Mutating a nanobody against a Bacteroidota RNA-binding protein

The target was an RNA-binding protein from Bacteroidota.

Target sequence: MKSKIRKFEPQSVSKVLDEIIQSKALNNGITNARINELWFKLMGNNIFNYTEKISLKGKTLFVSLNNAALREELNYGKERIKKMINDQLGKETIGKVVLC

Starting nanobody, numbered sequentially along the chain: QVQLVESGGGLVQAGGSLRLSCAASGFTLSFSIVHWYRQAPGKEREWVAAISPSGALTHYADSVKGRFTISRDNAKNTVYLQMNSLKPEDTAVYYCNVITLRLSDPDYNYWGQGTQVTVSA

A model of the two together, with the target as the first chain:
Amino acid sequence: MKSKIRKFEPQSVSKVLDEIIQSKALNNGITNARINELWFKLMGNNIFNYTEKISLKGKTLFVSLNNAALREELNYGKERIKKMINDQLGKETIGKVVLC
Amino acid sequence: QVQLVESGGGLVQAGGSLRLSCAASGFTLSFSIVHWYRQAPGKEREWVAAISPSGALTHYADSVKGRFTISRDNAKNTVYLQMNSLKPEDTAVYYCNVITLRLSDPDYNYWGQGTQVTVSA
Repeated sequence: MKSKIRKFEPQSVSKVLDEIIQSKALNNGITNARINELWFKLMGNNIFNYTEKISLKGKTLFVSLNNAALREELNYGKERIKKMINDQLGKETIGKVVLC
Repeated sequence: QVQLVESGGGLVQAGGSLRLSCAASGFTLSFSIVHWYRQAPGKEREWVAAISPSGALTHYADSVKGRFTISRDNAKNTVYLQMNSLKPEDTAVYYCNVITLRLSDPDYNYWGQGTQVTVSA
């Protein structure tokens, strides 16, 4: 494998693309980490070791819970959960909460 | 007007029991997750126990499991912490924390003022 031609310029298209990719990845990581922090802060990170995963995909927040009874109890409060997190983020980041 | 009032603290000898109450007015606890926290002088606030809105799910810190029982009476709008087999290291101010899931409530996070528990040797 492979010879490949390596030309590197200080302000090349490759550098600009890398900066864009890095910036998007950092922003997504910061947002996901912030939402994860908010979930446990608002709901109590010790209250039920049932939260497996929290992820934001588009405007839909997915919270994976490994307890069916907890999912049922929290289902009543999905709109409050959405409002709590959006208020702390300062904008309408989340459009929908799915407990799965 | 929203209030959370803890009560039931006091001085008790090691091995004794106390029951703490956290009574809410101005909002309904039945739509809330309720926690008990405690803070001893010079230490960080420590989580103790939690109860789900219906009371069907409870969870405890390892340091109190088997000795403390959290319960709720939604008709009386009150949460309890029954503390048995008390030890001097249980000495702290105990705080009730309410996380409401009800959208019509003006806030989602309420704290009481705390009640002192002192366990003497």

All structures were computer models, and their binding effects were predicted rather than measured.

The first mutant combined p.Ala56Ser and p.Leu101His, and its predicted grip on the target loosened greatly. The nanobody's Ala56, in CDR2, had only grazed target Glu73, while Leu101 in CDR3 had rested against target Leu74. A polar histidine may be a poor partner for that leucine, but the mutant could not be placed reliably. The starting nanobody remained the best design so far.

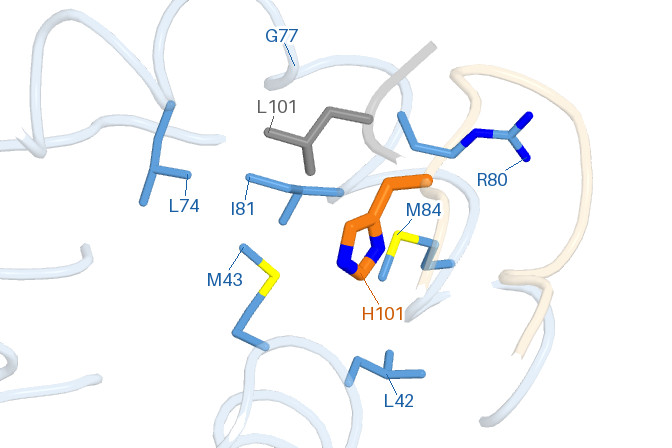
Close-up of p.Leu101His laid onto the earlier pose near target Leu74, Gly77 and Arg80, with the old side chain gray, the new one orange and target residues blue. In every panel, a dashed line is a polar contact in that particular model; a bond that most other predictions lack is treated as absent in the text.

The pair p.His59Ile and p.Ile99Asp fell far below the best design so far in predicted binding. His59 in CDR2 had lain against target Asn46, and Ile99 in CDR3 had brushed target Leu42, Met43 and Met84. No dependable pose emerged, though putting a carboxylate among those greasy side chains would plausibly be costly.

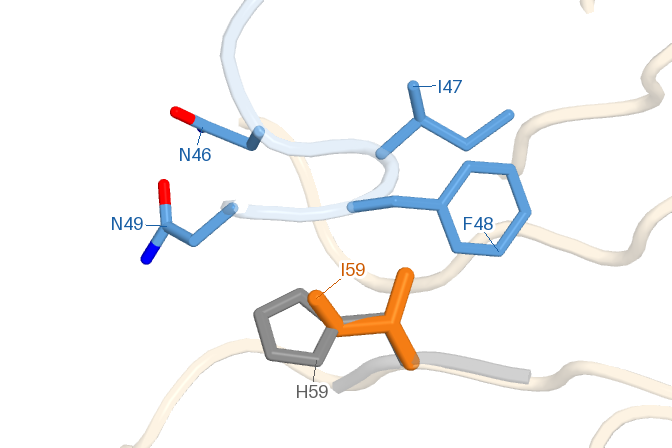
p.His59Ile laid onto the earlier pose, with target Asn46 and Ile47.

With p.Ser52Pro and p.Ser54Thr, the nanobody was predicted to bind much worse. Both CDR2 serines had hydrogen-bonded to target Glu73, Ser54 through its backbone as well as its side chain. Proline has no hydrogen-bond donor and threonine adds a branch, so either might have disturbed this arrangement, but the new contacts were uncertain.

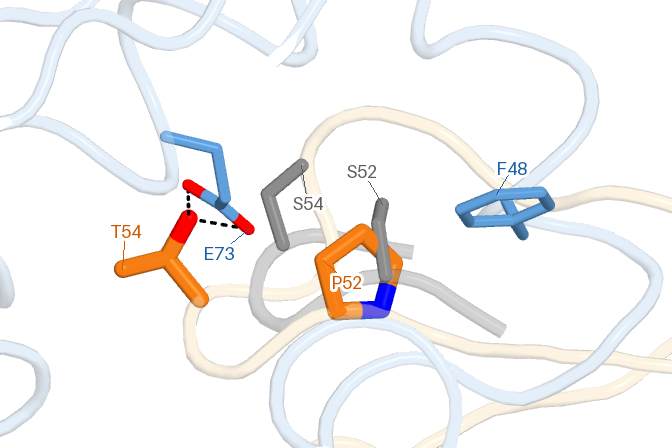
p.Ser52Pro and p.Ser54Thr, with target Phe48 and Glu73.

The complex carrying p.Ser54Asn and p.Leu101Phe was modelled as far less tight than the best design so far. The mutations replaced a hydrogen-bond partner of target Glu73 and the leucine beside target Leu74. Each kept the general chemistry while adding bulk, which hinted that shape matters, although no trustworthy pose showed a clash.

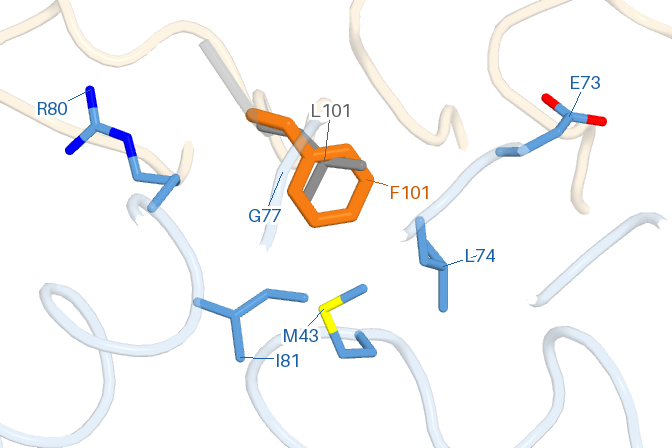
p.Leu101Phe laid onto the earlier pose, with target Leu74, Gly77 and Ile81.

The effect of p.Pro53Val and p.Leu103Pro was a large drop in predicted binding. Pro53 had sat against target Glu73. Leu103 in CDR3 had lain across target Glu79, Arg80 and Lys83, with a backbone hydrogen bond to Arg80. Proline would shorten that reach and constrain the loop, though the mutant's placement was too uncertain to confirm this.

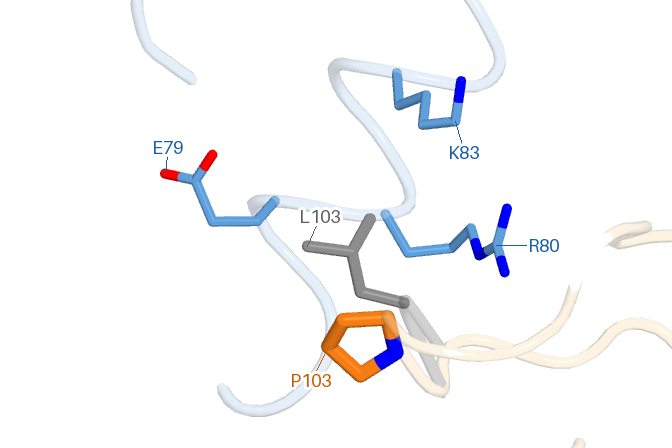
p.Leu103Pro laid onto the earlier pose, with target Glu79, Arg80 and Lys83.

Together, p.Ser52Ala and p.Leu57Phe made the nanobody less sticky in the prediction. Alanine removed the hydroxyl that had bonded to target Glu73, and phenylalanine put a rigid ring where Leu57 in CDR2 had fitted against target Ala69 and Leu70. Either could have been responsible, and the model left the pose unresolved.

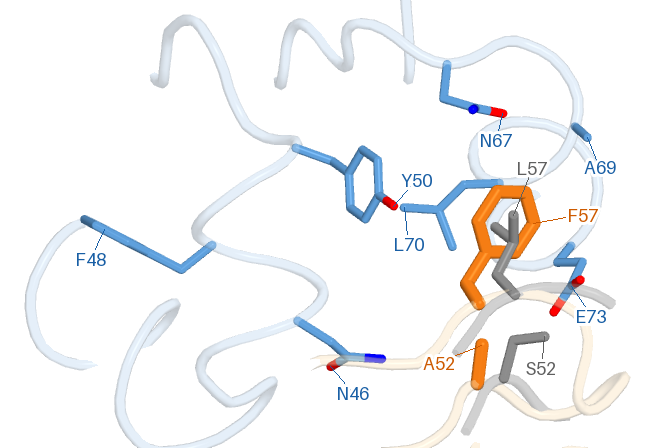
p.Ser52Ala and p.Leu57Phe, with target Ala69, Leu70 and Glu73.

For p.Ser52Ala, p.Pro53Asp and p.Thr100Phe, the computed grip slackened considerably. Besides removing the serine's bond to target Glu73, this mutant placed an acid where Pro53 had touched that same glutamate, inviting repulsion. Thr100 in CDR3 had only skimmed target Arg80 and Met84, and without a reliable pose the role of its larger replacement was unclear.

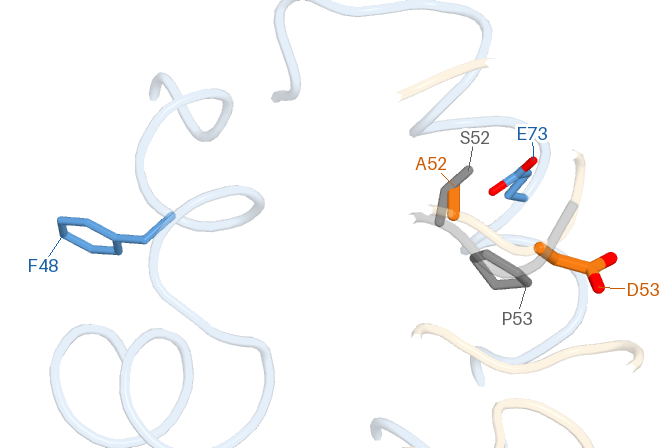
p.Ser52Ala and p.Pro53Asp, with target Phe48 and Glu73.

The combination of p.Ser52Leu and p.Pro53Val underperformed the best design so far in predicted binding. Leu52 leaned on target Leu70 instead of bonding to target Glu73. Val53 still lay against that glutamate and added a backbone hydrogen bond to it. Elsewhere, the nanobody's Ser54 settled against Glu73, its His59 gained packing and a hydrogen bond with target Tyr50, and its Tyr108 no longer rested on target Arg80. Apparently the new contacts did not repay those lost.

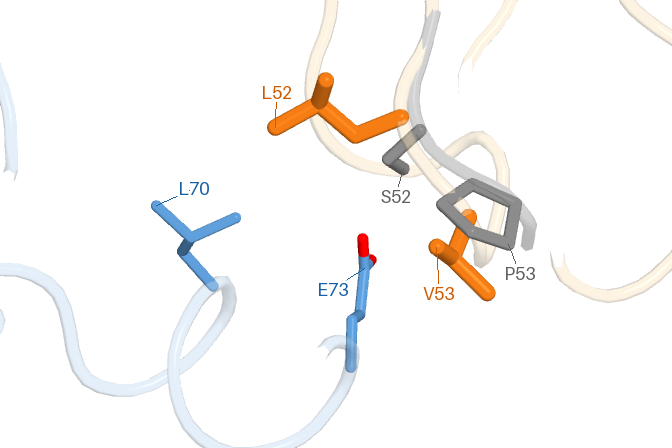
p.Ser52Leu and p.Pro53Val, with the old binder laid onto the new pose beside target Leu70 and Glu73.

The mutant with p.Ser52Ile, p.Arg102Tyr and p.Tyr108Ile was expected to bind far worse. Again the hydroxyl facing target Glu73 was gone. In CDR3, Arg102 had bonded through its backbone to target Arg80, and Tyr108 had covered target Leu42, Arg80 and Met84, a span that isoleucine would probably struggle to match. No convincing pose was found.

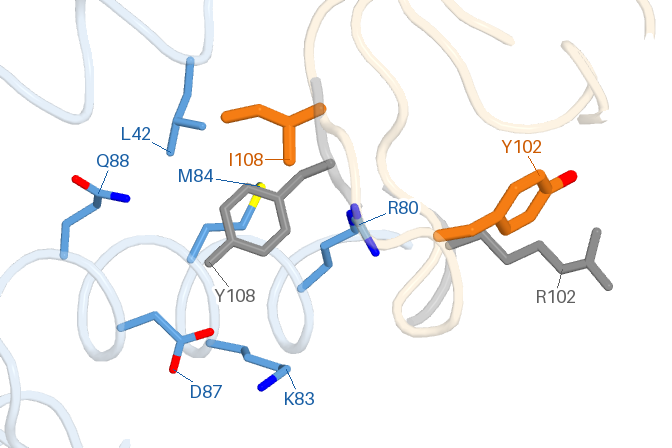
p.Arg102Tyr and p.Tyr108Ile, with target Leu42, Arg80 and Met84.

With p.Leu101Tyr and p.Ser104Asn, the predicted complex was much weaker than the best design so far. Ser104 in CDR3 had made only glancing contact with target Arg80, so suspicion fell more on replacing the leucine next to target Leu74 with another ring. That remained a guess, since the binding geometry was uncertain.

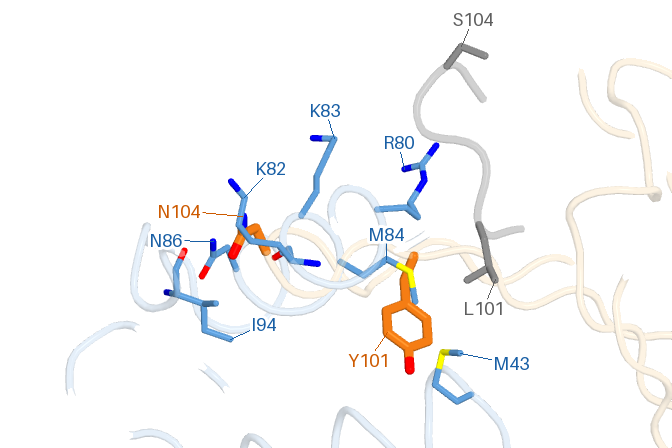
p.Leu101Tyr and p.Ser104Asn laid onto the earlier pose, with target Met43, Arg80 and Lys83.

Introducing p.Arg102Ile and p.Tyr108Asn sharply reduced computed binding. A small polar asparagine could hardly reproduce the tyrosine's broad contact with target Leu42, Arg80 and Met84. Isoleucine removed a positive charge and might have bent the backbone that bonded to target Arg80, but the model offered no firm placement.

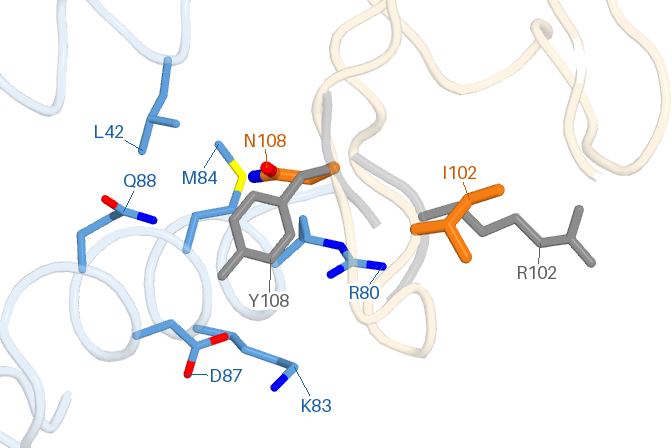
p.Arg102Ile and p.Tyr108Asn, with target Leu42, Arg80 and Met84.

The mutations p.Ala50Tyr and p.Ser52Thr left the nanobody with a lower predicted affinity. Ala50 in CDR2 had made no steady contact with the target, and a tyrosine there may have been too bulky. Threonine kept a hydroxyl, but the pose was too doubtful to tell whether it still reached target Glu73.

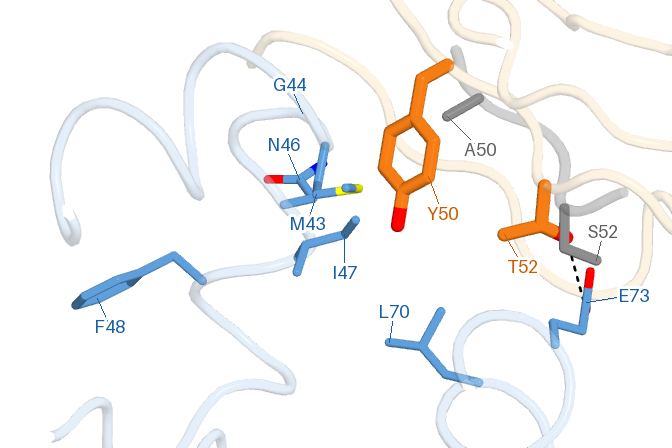
p.Ala50Tyr and p.Ser52Thr, with target Asn46, Ile47 and Glu73.

The modelled grip of the p.Ser54Ala and p.Arg102Tyr mutant loosened. Alanine could not make the serine's side-chain bond to target Glu73. The backbone bond from position 102 to target Arg80 could in principle survive a tyrosine, but no dependable pose showed whether it did.

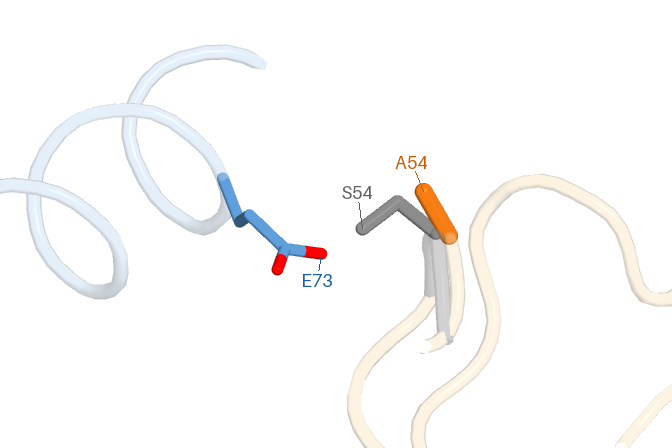
p.Ser54Ala laid onto the earlier pose, with target Glu73.

The set p.Pro53Arg, p.His59Thr and p.Leu101Met trailed the best design so far by a wide predicted margin. The old residues had rested on target Glu73, Asn46 and Leu74, respectively. Arginine near a glutamate looks attractive, and methionine is a mild substitute for leucine, but losing the proline may have loosened CDR2 and threonine offers less surface than histidine. The uncertain pose left the cause open.

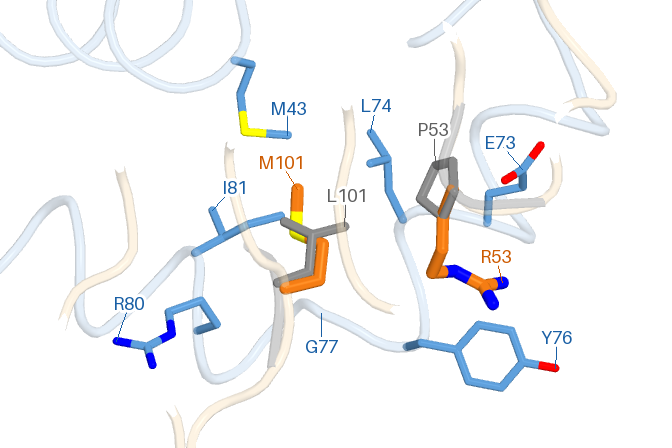
p.Pro53Arg and p.Leu101Met laid onto the earlier pose, with target Glu73, Leu74 and Gly77.

With p.Leu103Trp and p.Tyr108Arg, the nanobody was computed to bind much worse. Both original residues had lain against target Arg80, with Leu103 also touching target Glu79 and Lys83. Tryptophan may have crowded that surface, while arginine brought a like charge toward Arg80 and the nonpolar target Leu42 and Met84. The mutant could not be positioned reliably, and the starting sequence still stood.

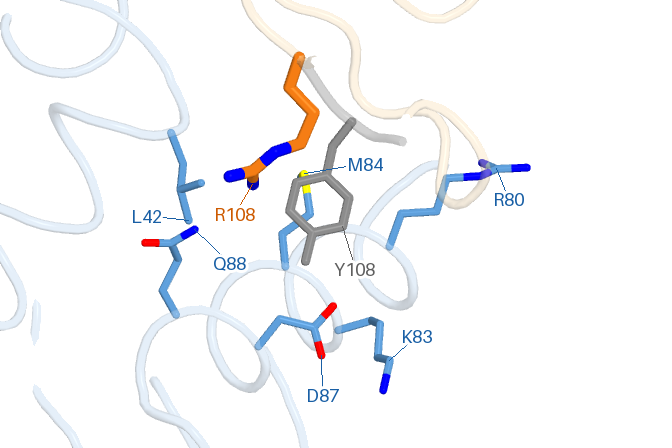
p.Tyr108Arg, with target Leu42, Arg80 and Met84.

The complex carrying p.Ile33Phe, p.Ala50Glu and p.Ile99Met was predicted to be tighter than the best design so far. In CDR1, Ile33 had rested only on target Ile47, whereas Phe33 also reached target Leu70 and Leu74. Glu50 lay against target Asn46 and hydrogen-bonded to it, where alanine had offered no steady contact. Met99 settled onto target Met43, which isoleucine had merely brushed. The nanobody's His59 gained packing and a hydrogen bond with target Tyr50, while its His35 lost a bond to the backbone of target Met43.

Longer side chains seem to have filled underused space with matching chemistry. That reading would also fit the earlier results with a charged Asp99 and a bulky Tyr50 in the nanobody, although no single mutation could be credited. All three were carried forward as the new best design so far.

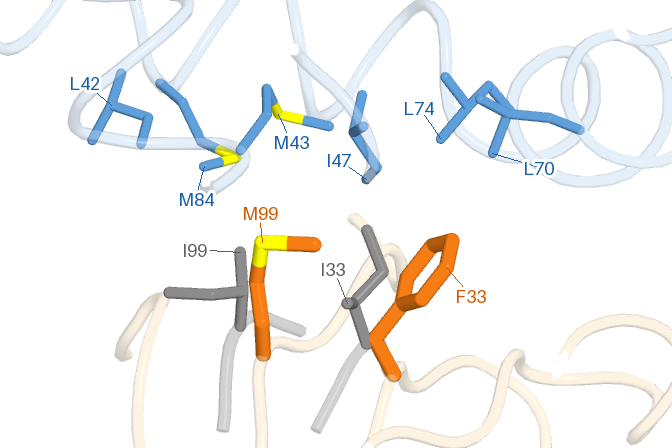
p.Ile33Phe and p.Ile99Met, with target Met43, Ile47, Leu70 and Leu74.

Adding p.Thr100Ser and p.Arg102Lys to that design improved predicted binding. Ser100 grazed target Arg80 as threonine had, and Lys102 preserved the backbone hydrogen bond to it, while the nanobody's Leu103 lost its own backbone bond to that arginine. These contacts did not explain the gain. Unlike the tyrosine and isoleucine tried earlier, lysine kept position 102 long, flexible and positive, which may suit the loop. Both mutations were retained in the best design so far.

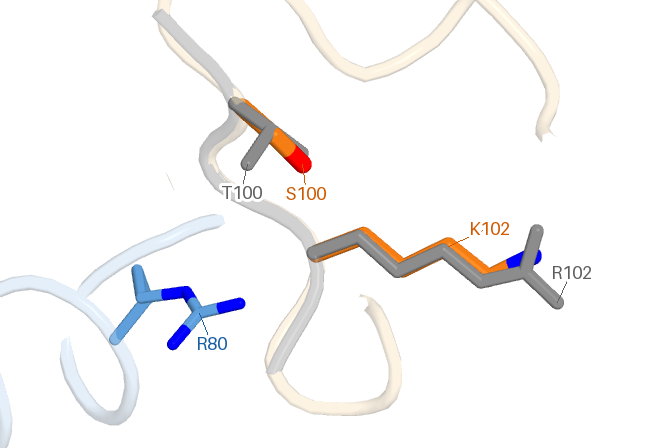
p.Thr100Ser and p.Arg102Lys, with target Arg80.

The mutations p.Ser52Gly, p.Asp105Pro and p.Asp107Asn made that design far less sticky in the prediction. Ser52 had both touched and hydrogen-bonded to target Glu73, and the CDR3 aspartates had bonded through their backbones to target Arg80. Glycine removed the hydroxyl, proline probably constrained the loop, and the loss of negative charge may have weakened attraction to the arginine. No reliable pose emerged, and the mutations were dropped.

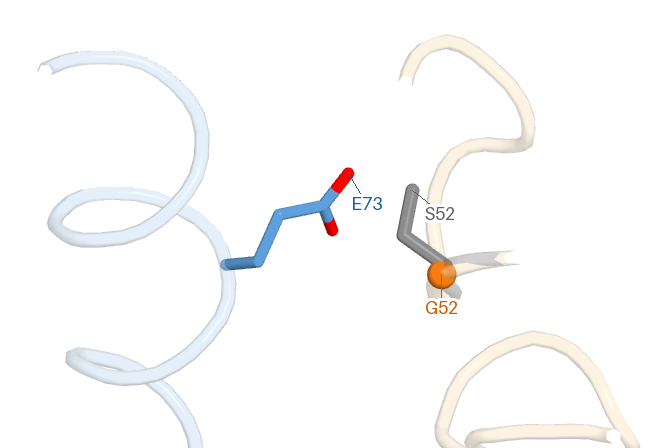
p.Ser52Gly laid onto the earlier pose, with target Glu73.

The best design overall therefore carried p.Ile33Phe, p.Ala50Glu, p.Ile99Met, p.Thr100Ser and p.Arg102Lys. It was predicted to bind far better than the starting nanobody, with moderate confidence in its modelled interface.

Final sequence: QVQLVESGGGLVQAGGSLRLSCAASGFTLSFSFVHWYRQAPGKEREWVAEISPSGALTHYADSVKGRFTISRDNAKNTVYLQMNSLKPEDTAVYYCNVMSLKLSDPDYNYWGQGTQVTVSA

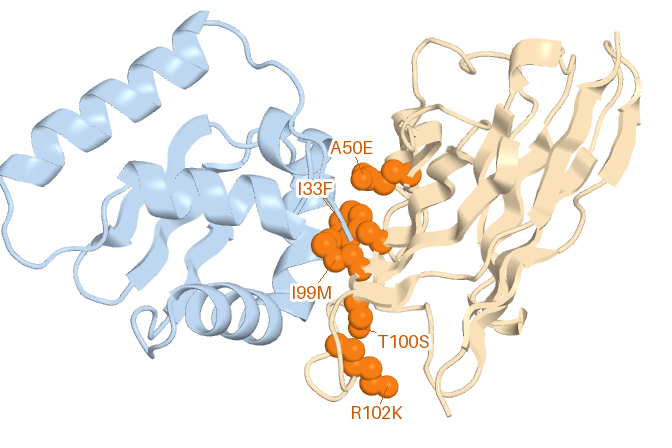
The whole final complex, with the target pale blue, the nanobody pale orange and side chains that differ from the start as orange spheres.

On this target, the predictions favored nonpolar side chains that reach well across the exposed helices. In the nanobody, these were Phe33 against target Ile47, Leu70 and Leu74, Met99 against target Met43, Leu57 against target Ala69 and Leu70, and Leu101 against target Leu74 and Gly77. Around them, the favored polar partners were Glu50 for target Asn46, which framework Trp47 also touched, and His59 for target Tyr50.

Target Glu73 was best served by the nanobody's small Ser52 and Ser54 hydroxyls, with Pro53 between them. Target Arg80 was held through the CDR3 backbone at Lys102, Asp105 and Asp107. Beside these, the nanobody's Leu103 covered target Glu79 and Lys83, and its aromatic Tyr108 spanned target Leu42, Arg80 and Met84.

The predictions disfavored mutants that altered the nanobody's Ser52, Pro53 or Ser54, replaced Leu101 or Tyr108, put proline into CDR3, or placed an acid at position 99. Since mutations always came in groups, these are cautions about combinations rather than verdicts on single residues. The favored course was to preserve the hydrogen bonds to target Glu73 and Arg80 while lengthening side chains that fell short of the target.